Nanobody design against heme oxygenase

The target is heme oxygenase from Pseudomonadota: MTTDPHHDVMEALRRGTAQAHARLEESLGLLDGVPSRSRFVTFLERLYGFHVSVEPALLDQQGCGSFFLARQRVGLLEADLIALGRSPDDVRALPRCPGAPALARSDGAATGTLYVLEGSTLGGRVIARALAGLPWLPQDGLRSFDPYGAETGMRWRDFGTFAREVQASTGTTPILRGAQACFALLTDWLRPAYQT

The starting nanobody, numbered sequentially along its chain, is: QVKLQQSGGGLVQPGGSLRLSCAASESININRPMGWYRQAPGNQRELVATIFFNGGTIYADSVKGRFTISRDNAKNTVYLQMNNLEPGDTAVYYCNLGRAGYFSGGDDYWGQGTQVTVSS

A model of the two together, with the target as the first chain:
Amino acid sequence: MTTDPHHDVMEALRRGTAQAHARLEESLGLLDGVPSRSRFVTFLERLYGFHVSVEPALLDQQGCGSFFLARQRVGLLEADLIALGRSPDDVRALPRCPGAPALARSDGAATGTLYVLEGSTLGGRVIARALAGLPWLPQDGLRSFDPYGAETGMRWRDFGTFAREVQASTGTTPILRGAQACFALLTDWLRPAYQT
Amino acid sequence: QVKLQQSGGGLVQPGGSLRLSCAASESININRPMGWYRQAPGNQRELVATIFFNGGTIYADSVKGRFTISRDNAKNTVYLQMNNLEPGDTAVYYCNLGRAGYFSGGDDYWGQGTQVTVSS
């Protein structure tokens, strides 16, 4: 049995990000109704801008780069945008998220950021299933929502193991603050995709 | 824990009609899509129809014009009216209540499954 649940970094992350998480999801409202093509494309474009900014920093981070190597999503986001009608040049010209590299500056920050990114693989799969069949949304425009397929559960458990190893050296607080900073940045960055 | 109880289904001749129902054990009047999926032997589970809280719908191409999804939020129930059934509609049908944001861990709930058989 793990020790006290309040000492488990994964429980601390879930509890300590719950409010920021819920506010972001309510603002996005991706499953509130049938999304418009334009809002869905805007969402993917902003996600691309975030991922293309943060992923190089995660790859270069000593404590997580090797772990993150098989978890990149930029290529899948680009492929989704192309399937939705963007040219490769349009995708490359998309705005980058200026604060995203800072999310990977330390072991704690990077691990907290990975909590947010890896957690989104769980939600994305449900969203992809709910939106299947939309005429303007081809199946190959949802690759970034389900990057791991059948391995999703195993990959999430492996992240839990990774996070507990980092917790042993950094403590919980830097990891939690990293996840909270990641949600705060995404809340601001994704505003163009919010439901109005 | 939300529990989904399905009813309806059965054996029908081609061209016939069936209505499937799926009742949730709790209120589902918050922004959660509900849907119907089906799985024939040897195949992957595939979308049939989704209905959103605001009434918007999505249909698989193979059922458009023949199937209608609807929901009664007061009864916590979603329905699938299936008309002009074809042998290719033979499958186990599952209702689904999706609970996901993009950044949240996904929870969804599945009904127990209802066999629909269209036999000539």

All structures and binding outcomes here are computed predictions, not measurements.

1. Problem: With Asn31Arg, Phe52His and Tyr102Leu, would the binder hold the target more firmly than its parent, the starting design? Solution: No, far less firmly, the prediction says. No reliable pose emerges. In the parent, CDR1 Asn31 hydrogen-bonds to target Asp32, CDR2 Phe52 lies against target loop residues 31–34, and CDR3 Tyr102 nestles among target Phe43, Leu47 and Phe145 while hydrogen-bonding to target Arg73. Leucine has neither tyrosine's reach nor its hydroxyl, but any of the changes could be responsible.

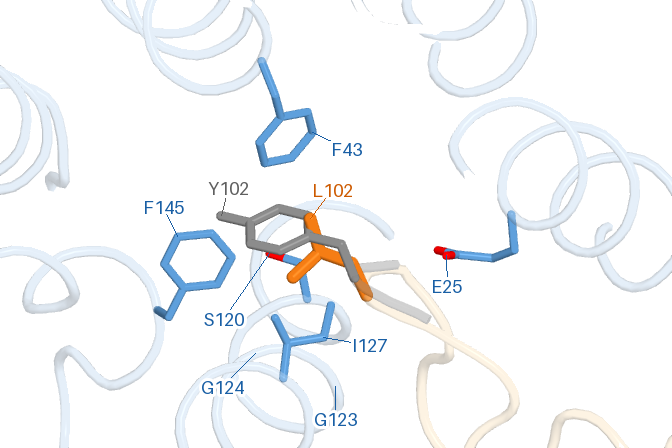
Binder change Tyr102Leu near target Glu25, Phe43 and Phe145, with the old side chain gray, the new one orange and target residues blue. Dashes in these pictures mark polar contacts in a single prediction; a bond that most other predictions lack is treated as absent in the text.

2. Problem: How would you characterise the outcome of Asn29Ser, Asn31Leu and Gly98Leu? Solution: Predicted binding improves. In CDR3, Gly98 only grazes target Val126, whereas Leu98 meets target Leu31, Val126 and Ile127. Covering that hydrophobic patch plausibly offsets the hydrogen bonds lost from binder Asn31 and Tyr37. The binder's new Leu31 makes little contact, and its position 29 has no steady partner before or after. This mutant becomes the parent.

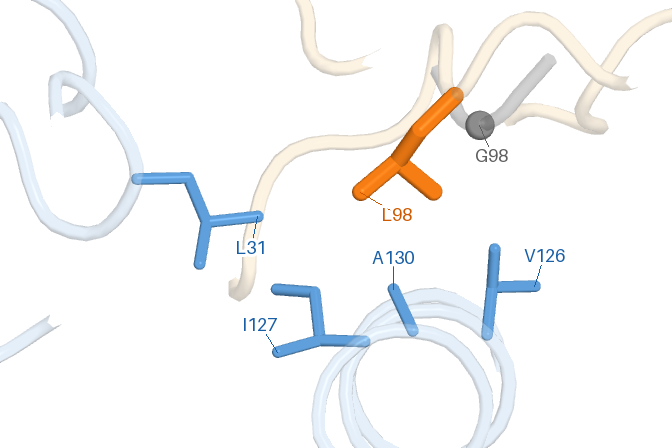
Binder change Gly98Leu beside target Leu31, Val126 and Ile127.

3. Problem: Which way does affinity move with Ile58Asn and Ala100Ile? Solution: Sharply downward, by prediction. CDR2 Ile58 rests against target Leu131, Gly133 and Leu134, while the polar Asn58 merely brushes target Arg129. In CDR3, Ile100 adds target Gly123 to alanine's contact with target Val126, and the pose shifts. Lost hydrophobic contact or crowding by the branched isoleucine could be the cause.

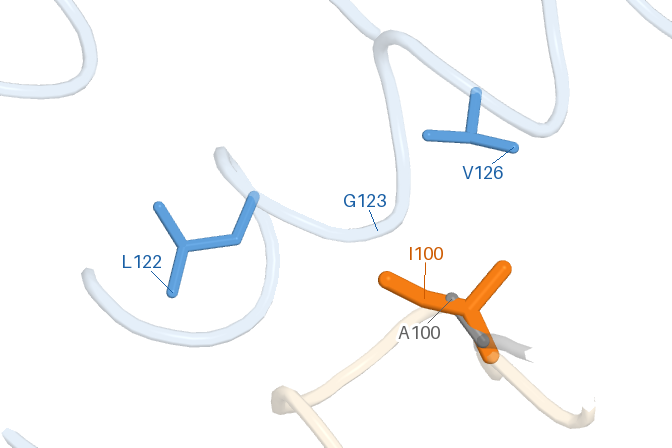
Binder change Ala100Ile beside target Leu122, Gly123 and Val126.

4. Problem: Are Arg32His, Ala100Leu and Ser104Gly tolerated without loss of affinity? Solution: No, predicted affinity falls. In a shifted pose, CDR1 His32 hydrogen-bonds to the backbone of target Leu31, where arginine has no steady partner, and binder Leu100 spreads over target Leu31, Val126 and Ile127. CDR3 Gly104, however, lacks serine's backbone hydrogen bonds to target His21 and Gly123, a loss that may outweigh the gains.

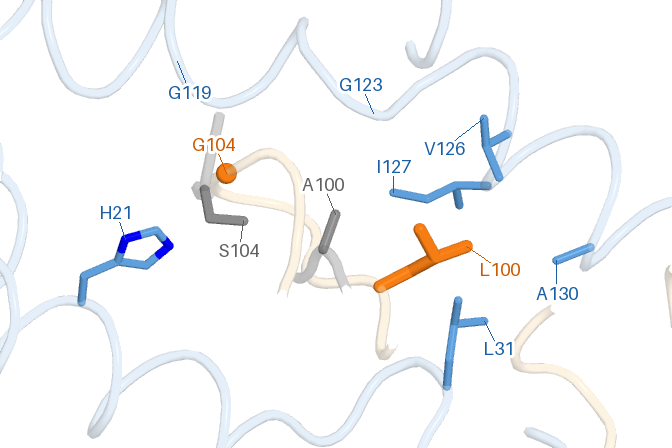
Binder changes Ala100Leu and Ser104Gly with target His21, Leu31, Gly123 and Val126.

5. Problem: Is the Gly56Trp, Tyr102Thr, Gly105Asn mutant a stronger binder than the parent? Solution: No, it is predicted to be far weaker, with no dependable placement. Threonine is probably too short for the aromatic pocket that binder Tyr102 fills. CDR2 Gly56, which skims target Val34, and CDR3 Gly105, which skims target Gly119 and Leu122, also acquire side chains that may not fit.

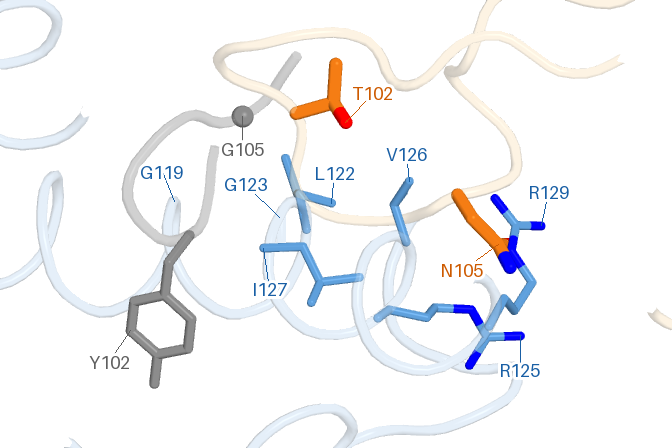
Binder changes Tyr102Thr and Gly105Asn, laid onto the parent's pose, near target Gly119, Leu122 and Ile127.

6. Problem: Would Phe52Tyr and Phe103Thr help or hurt the interaction? Solution: They hurt badly in the model, leaving the pose uncertain. CDR3 Phe103 occupies a hydrophobic pocket formed by target Leu24, Leu28, Phe183, Leu186 and Leu190, which a small, polar threonine would leave largely empty. That seems likelier to matter than the hydroxyl added to binder residue 52 beside target Val34 and Pro35, though neither is tested alone.

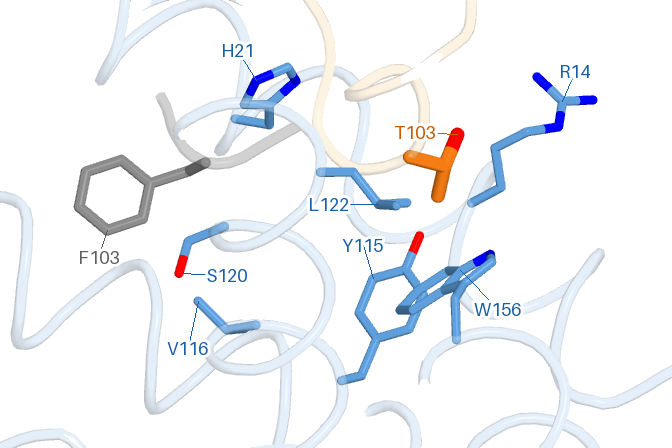
Binder change Phe103Thr, laid onto the parent's pose, near target His21, Val116 and Ser120.

7. Problem: With Arg32His and Ile58Asp, would the binder hold on more firmly? Solution: Yes, it is predicted to. The pose shifts, and binder Asp58 exchanges isoleucine's hydrophobic contacts for a salt bridge to target Arg129, which the neutral asparagine of mutant 3 cannot form. Binder His32 hydrogen-bonds to target Asp32 and the backbone of target Leu31, and binder Ser29 also bonds to that backbone. These polar links appear to repay the contacts surrendered. This mutant becomes the parent.

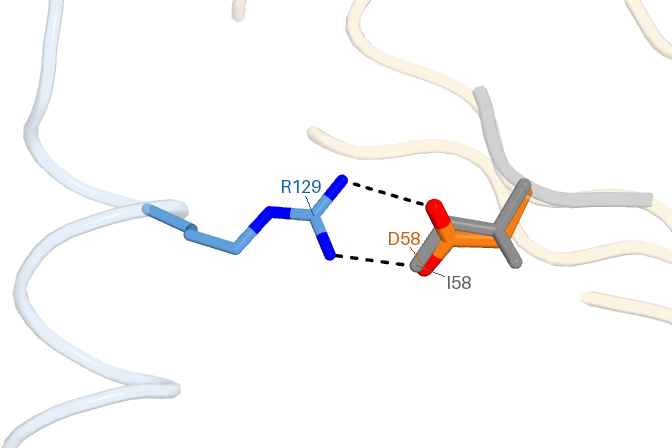
Binder change Ile58Asp beside target Arg129, with the old binder laid onto the new pose.

8. Problem: What is the binding outcome of Leu31Tyr, Phe52Gly and Ala100Ser? Solution: Predicted binding is severely impaired, and no convincing complex forms. Glycine removes the binder ring that now lies against target Arg129 and Ala130. Tyrosine adds bulk beside target Leu31 and Val34, and serine puts a hydroxyl against nonpolar target Val126. Each could contribute.

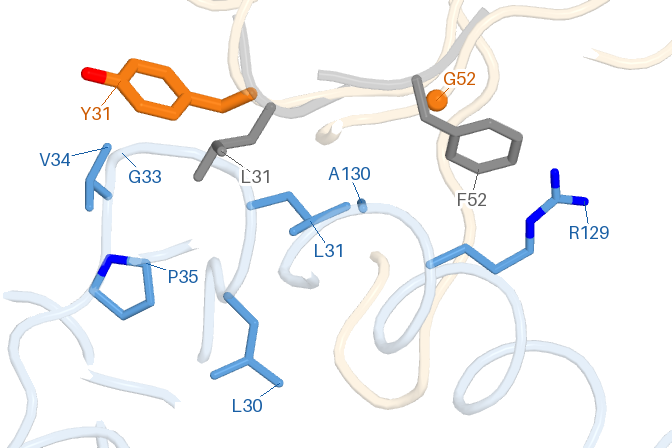
Binder changes Leu31Tyr and Phe52Gly, laid onto the parent's pose, near target Leu31, Val34, Arg129 and Ala130.

9. Problem: Where does affinity go with Leu98Tyr and Ser104Gly? Solution: Upward, by prediction. Binder Tyr98 keeps leucine's contact with target Val126. Binder Gly104 trades serine's backbone hydrogen bond to target Glu25 for bonds to target His21 and Gly119, while binder Tyr102 gains a backbone bond to target Gly124. Glycine's flexibility may let the loop settle better here, although the same change is part of the weaker mutant 4, so context seems to matter. This mutant becomes the parent.

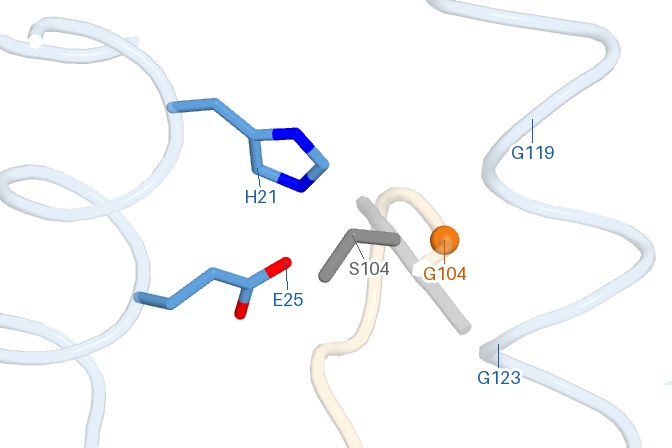
Binder change Ser104Gly among target His21, Glu25, Gly119 and Gly123.

10. Problem: Can the binder accept Gly56Ser and Ala100Leu without losing affinity? Solution: No, computed affinity drops. Binder Ser56 gains a hydrogen bond to target Arg129, and binder Leu100 reaches beyond target Val126 to Leu31 and Ile127. Yet binder Tyr102 loses its contact with target Leu30 and its bond to target Gly124. The larger residue at 100 may nudge the loop out of place.

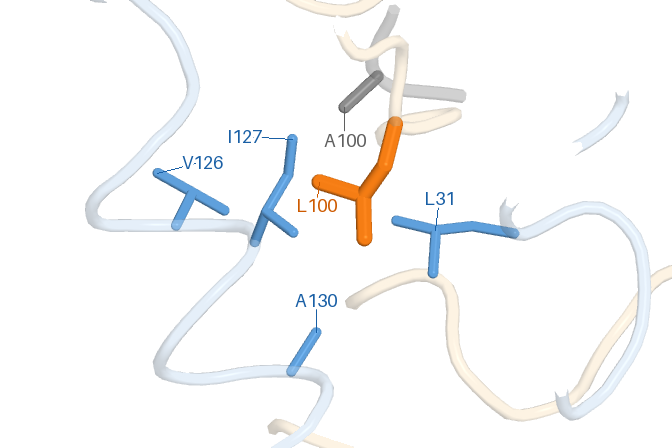
Binder change Ala100Leu against target Leu31, Val126 and Ile127.

11. Problem: Does the Ala100Leu, Gly101Ser mutant outbind the parent? Solution: No, it is modelled as weaker. CDR3 Ser101 hydrogen-bonds to target His21 and Glu25, where glycine makes only faint contact, and binder Leu100 again covers the hydrophobic patch. But binder His32 loses its bonds to target Leu31 and Asp32, so CDR3's gains seem to come at CDR1's expense.

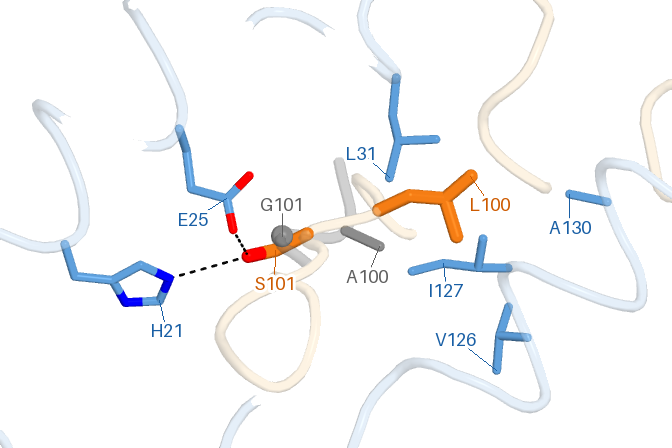
Binder changes Ala100Leu and Gly101Ser with target His21, Glu25, Leu31 and Val126.

12. Problem: Do Leu31Ile and Asp58Glu help or hurt? Solution: They are predicted to hurt greatly. Binder Glu58 keeps the salt bridge to target Arg129. Binder Ile31 still touches target Leu31 but swaps target Val34 for Ala130 and Leu131, and binder Tyr102 loses its bond to target Gly124. These modest differences do not explain so large a drop.

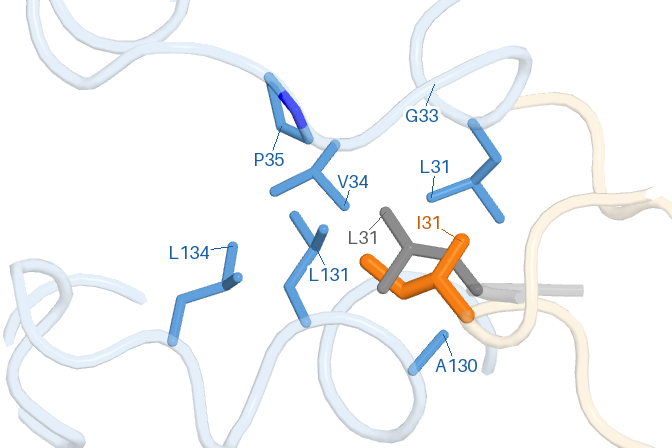
Binder change Leu31Ile among target Leu31, Val34, Ala130 and Leu131.

13. Problem: Would Ala100Leu and Gly105Pro give a firmer hold? Solution: No, the predicted hold loosens. Binder Pro105 meets target Leu122, where glycine has no steady partner, and binder Leu100 makes its wider contacts. As in mutant 11, binder His32 loses its hydrogen bonds to target Leu31 and Asp32, which points toward the shared leucine, though proline may also stiffen the loop.

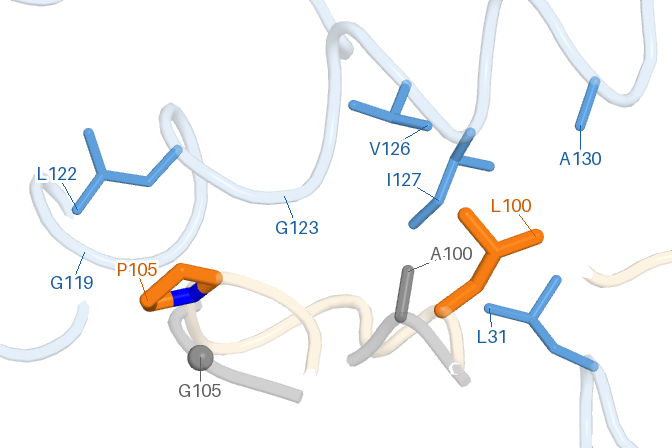
Binder changes Ala100Leu and Gly105Pro with target Leu31, Leu122 and Val126.

14. Problem: How does binding fare with Gly56Ser, Tyr98Leu and Ala100Leu? Solution: It is impaired in the prediction. Binder Ser56 and Leu100 behave as in mutant 10, while Leu98 has only a glancing contact with target Val126. Binder Asn54 also loses its hydrogen bond to the backbone of target Ala132. Shrinking residue 98 does not appear to compensate for enlarging residue 100.

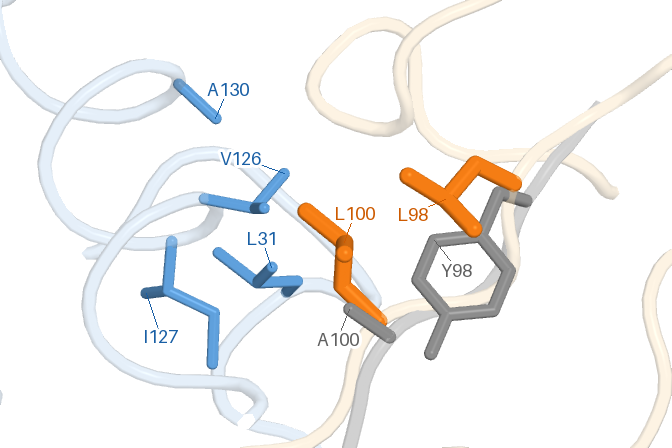
Binder changes Ala100Leu and Tyr98Leu beside target Leu31, Val126 and Ile127.

15. Problem: In which direction do Leu31Ile and Phe103Met move affinity? Solution: Steeply downward, by prediction, with no trustworthy pose. Methionine is hydrophobic, but may fill the pocket by target Leu24, Phe183 and Leu186 less well than a rigid, flat ring. Leu31Ile, beside target Leu31 and Val34, also appears in the much weaker mutant 12, so methionine cannot be singled out.

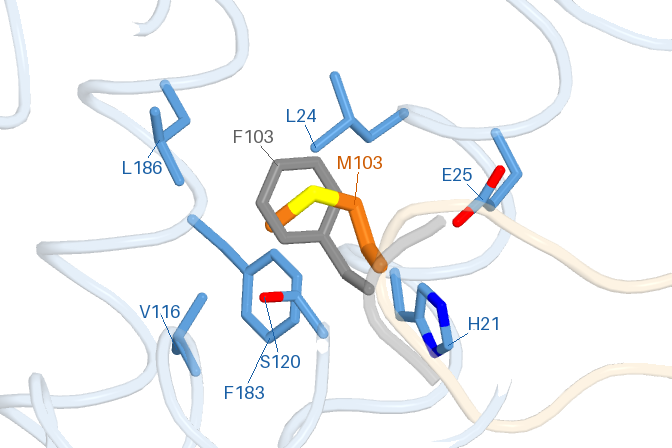
Binder change Phe103Met among target Leu24, Val116, Phe183 and Leu186.

16. Problem: Are Asp58Val, Arg99Leu and Tyr102Glu tolerated? Solution: No, predicted affinity collapses and the pose is unresolved. Valine and leucine cannot form the salt bridges that join binder Asp58 to target Arg129 and CDR3 Arg99 to target Asp32. Glutamate would also bring a charge into the largely nonpolar pocket of binder Tyr102. Any of these could be costly.

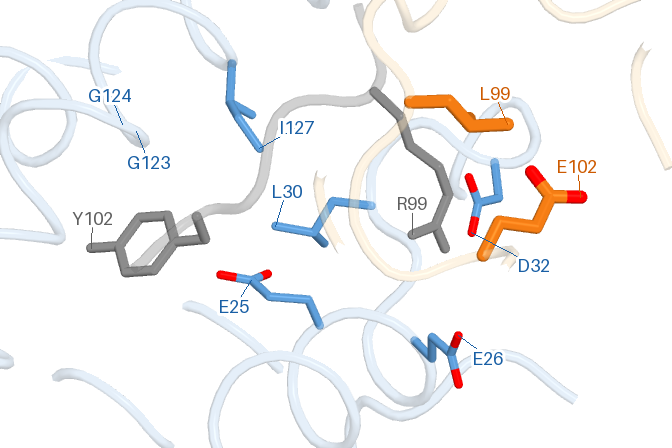
Binder changes Tyr102Glu and Arg99Leu, laid onto the parent's pose, near target Glu25, Leu30 and Asp32.

17. Problem: Is the Gly56Ser, Arg99Lys mutant stronger than the parent? Solution: No, the two are predicted to be about equivalent. Binder Lys99 only just reaches target Asp32, losing arginine's salt bridge, while binder Ser56 and the Thr57 backbone gain hydrogen bonds to target Arg129. Loss and gain may cancel. The result also suggests that Ala100Leu, more than Gly56Ser, burdens mutant 10. The parent is retained.

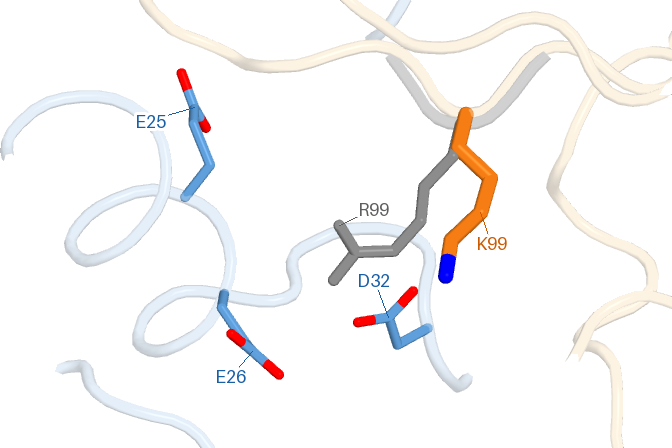
Binder change Arg99Lys near target Glu25, Glu26 and Asp32.

18. Problem: Would His32Trp and Ala100Leu help or hurt? Solution: They hurt, according to the model. Binder Trp32 keeps histidine's hydrogen bond to the backbone of target Leu31 but not the one to target Asp32. Binder Leu100 again widens its contacts, while binder Tyr102 lets go of target Leu30 and Gly124. Added bulk seems once more to disturb existing contacts.

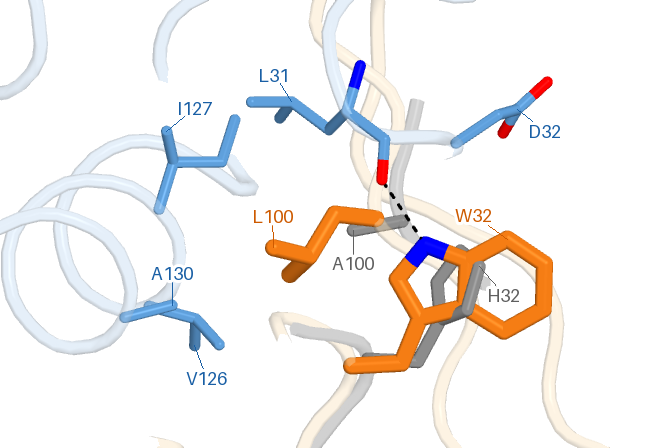
Binder changes Ala100Leu and His32Trp with target Leu31, Asp32 and Val126.

The best design is mutant 9, carrying Asn29Ser, Asn31Leu, Arg32His, Ile58Asp, Gly98Tyr and Ser104Gly. It has a confidently modelled interface and far better predicted binding than the start: QVKLQQSGGGLVQPGGSLRLSCAASESISILHPMGWYRQAPGNQRELVATIFFNGGTDYADSVKGRFTISRDNAKNTVYLQMNNLEPGDTAVYYCNLYRAGYFGGGDDYWGQGTQVTVSS

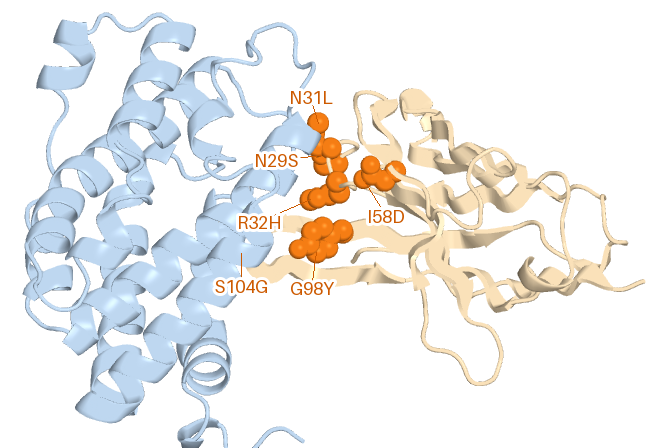
The whole final complex, with the target pale blue, the binder pale orange and side chains that differ from the start as orange spheres.

What does this target want? The predictions favor two aromatic anchors in the binder's CDR3: Tyr102, between target Phe43, Leu47 and Phe145 and bonded to target Arg73, and Phe103, in the leucine-rich pocket by target Phe183. Around them, they favor flexible Gly104 for backbone bonding, and Tyr98 and small Ala100 against target Val126. In CDR1, they favor Leu31 against target Leu31 and Val34, with Ser29 and His32 hydrogen-bonding to that target loop. In CDR2, they favor Phe52 and the short, acidic Asp58 at target Arg129. Binder Arg99 pairs with target Asp32, but lysine is accepted alongside Ser56.

The predictions argue against replacing either anchor, putting isoleucine at binder position 31, or enlarging binder position 100, where leucine always adds contacts yet always belongs to a weaker mutant. Since no change is tested alone, these preferences remain inferences from combinations.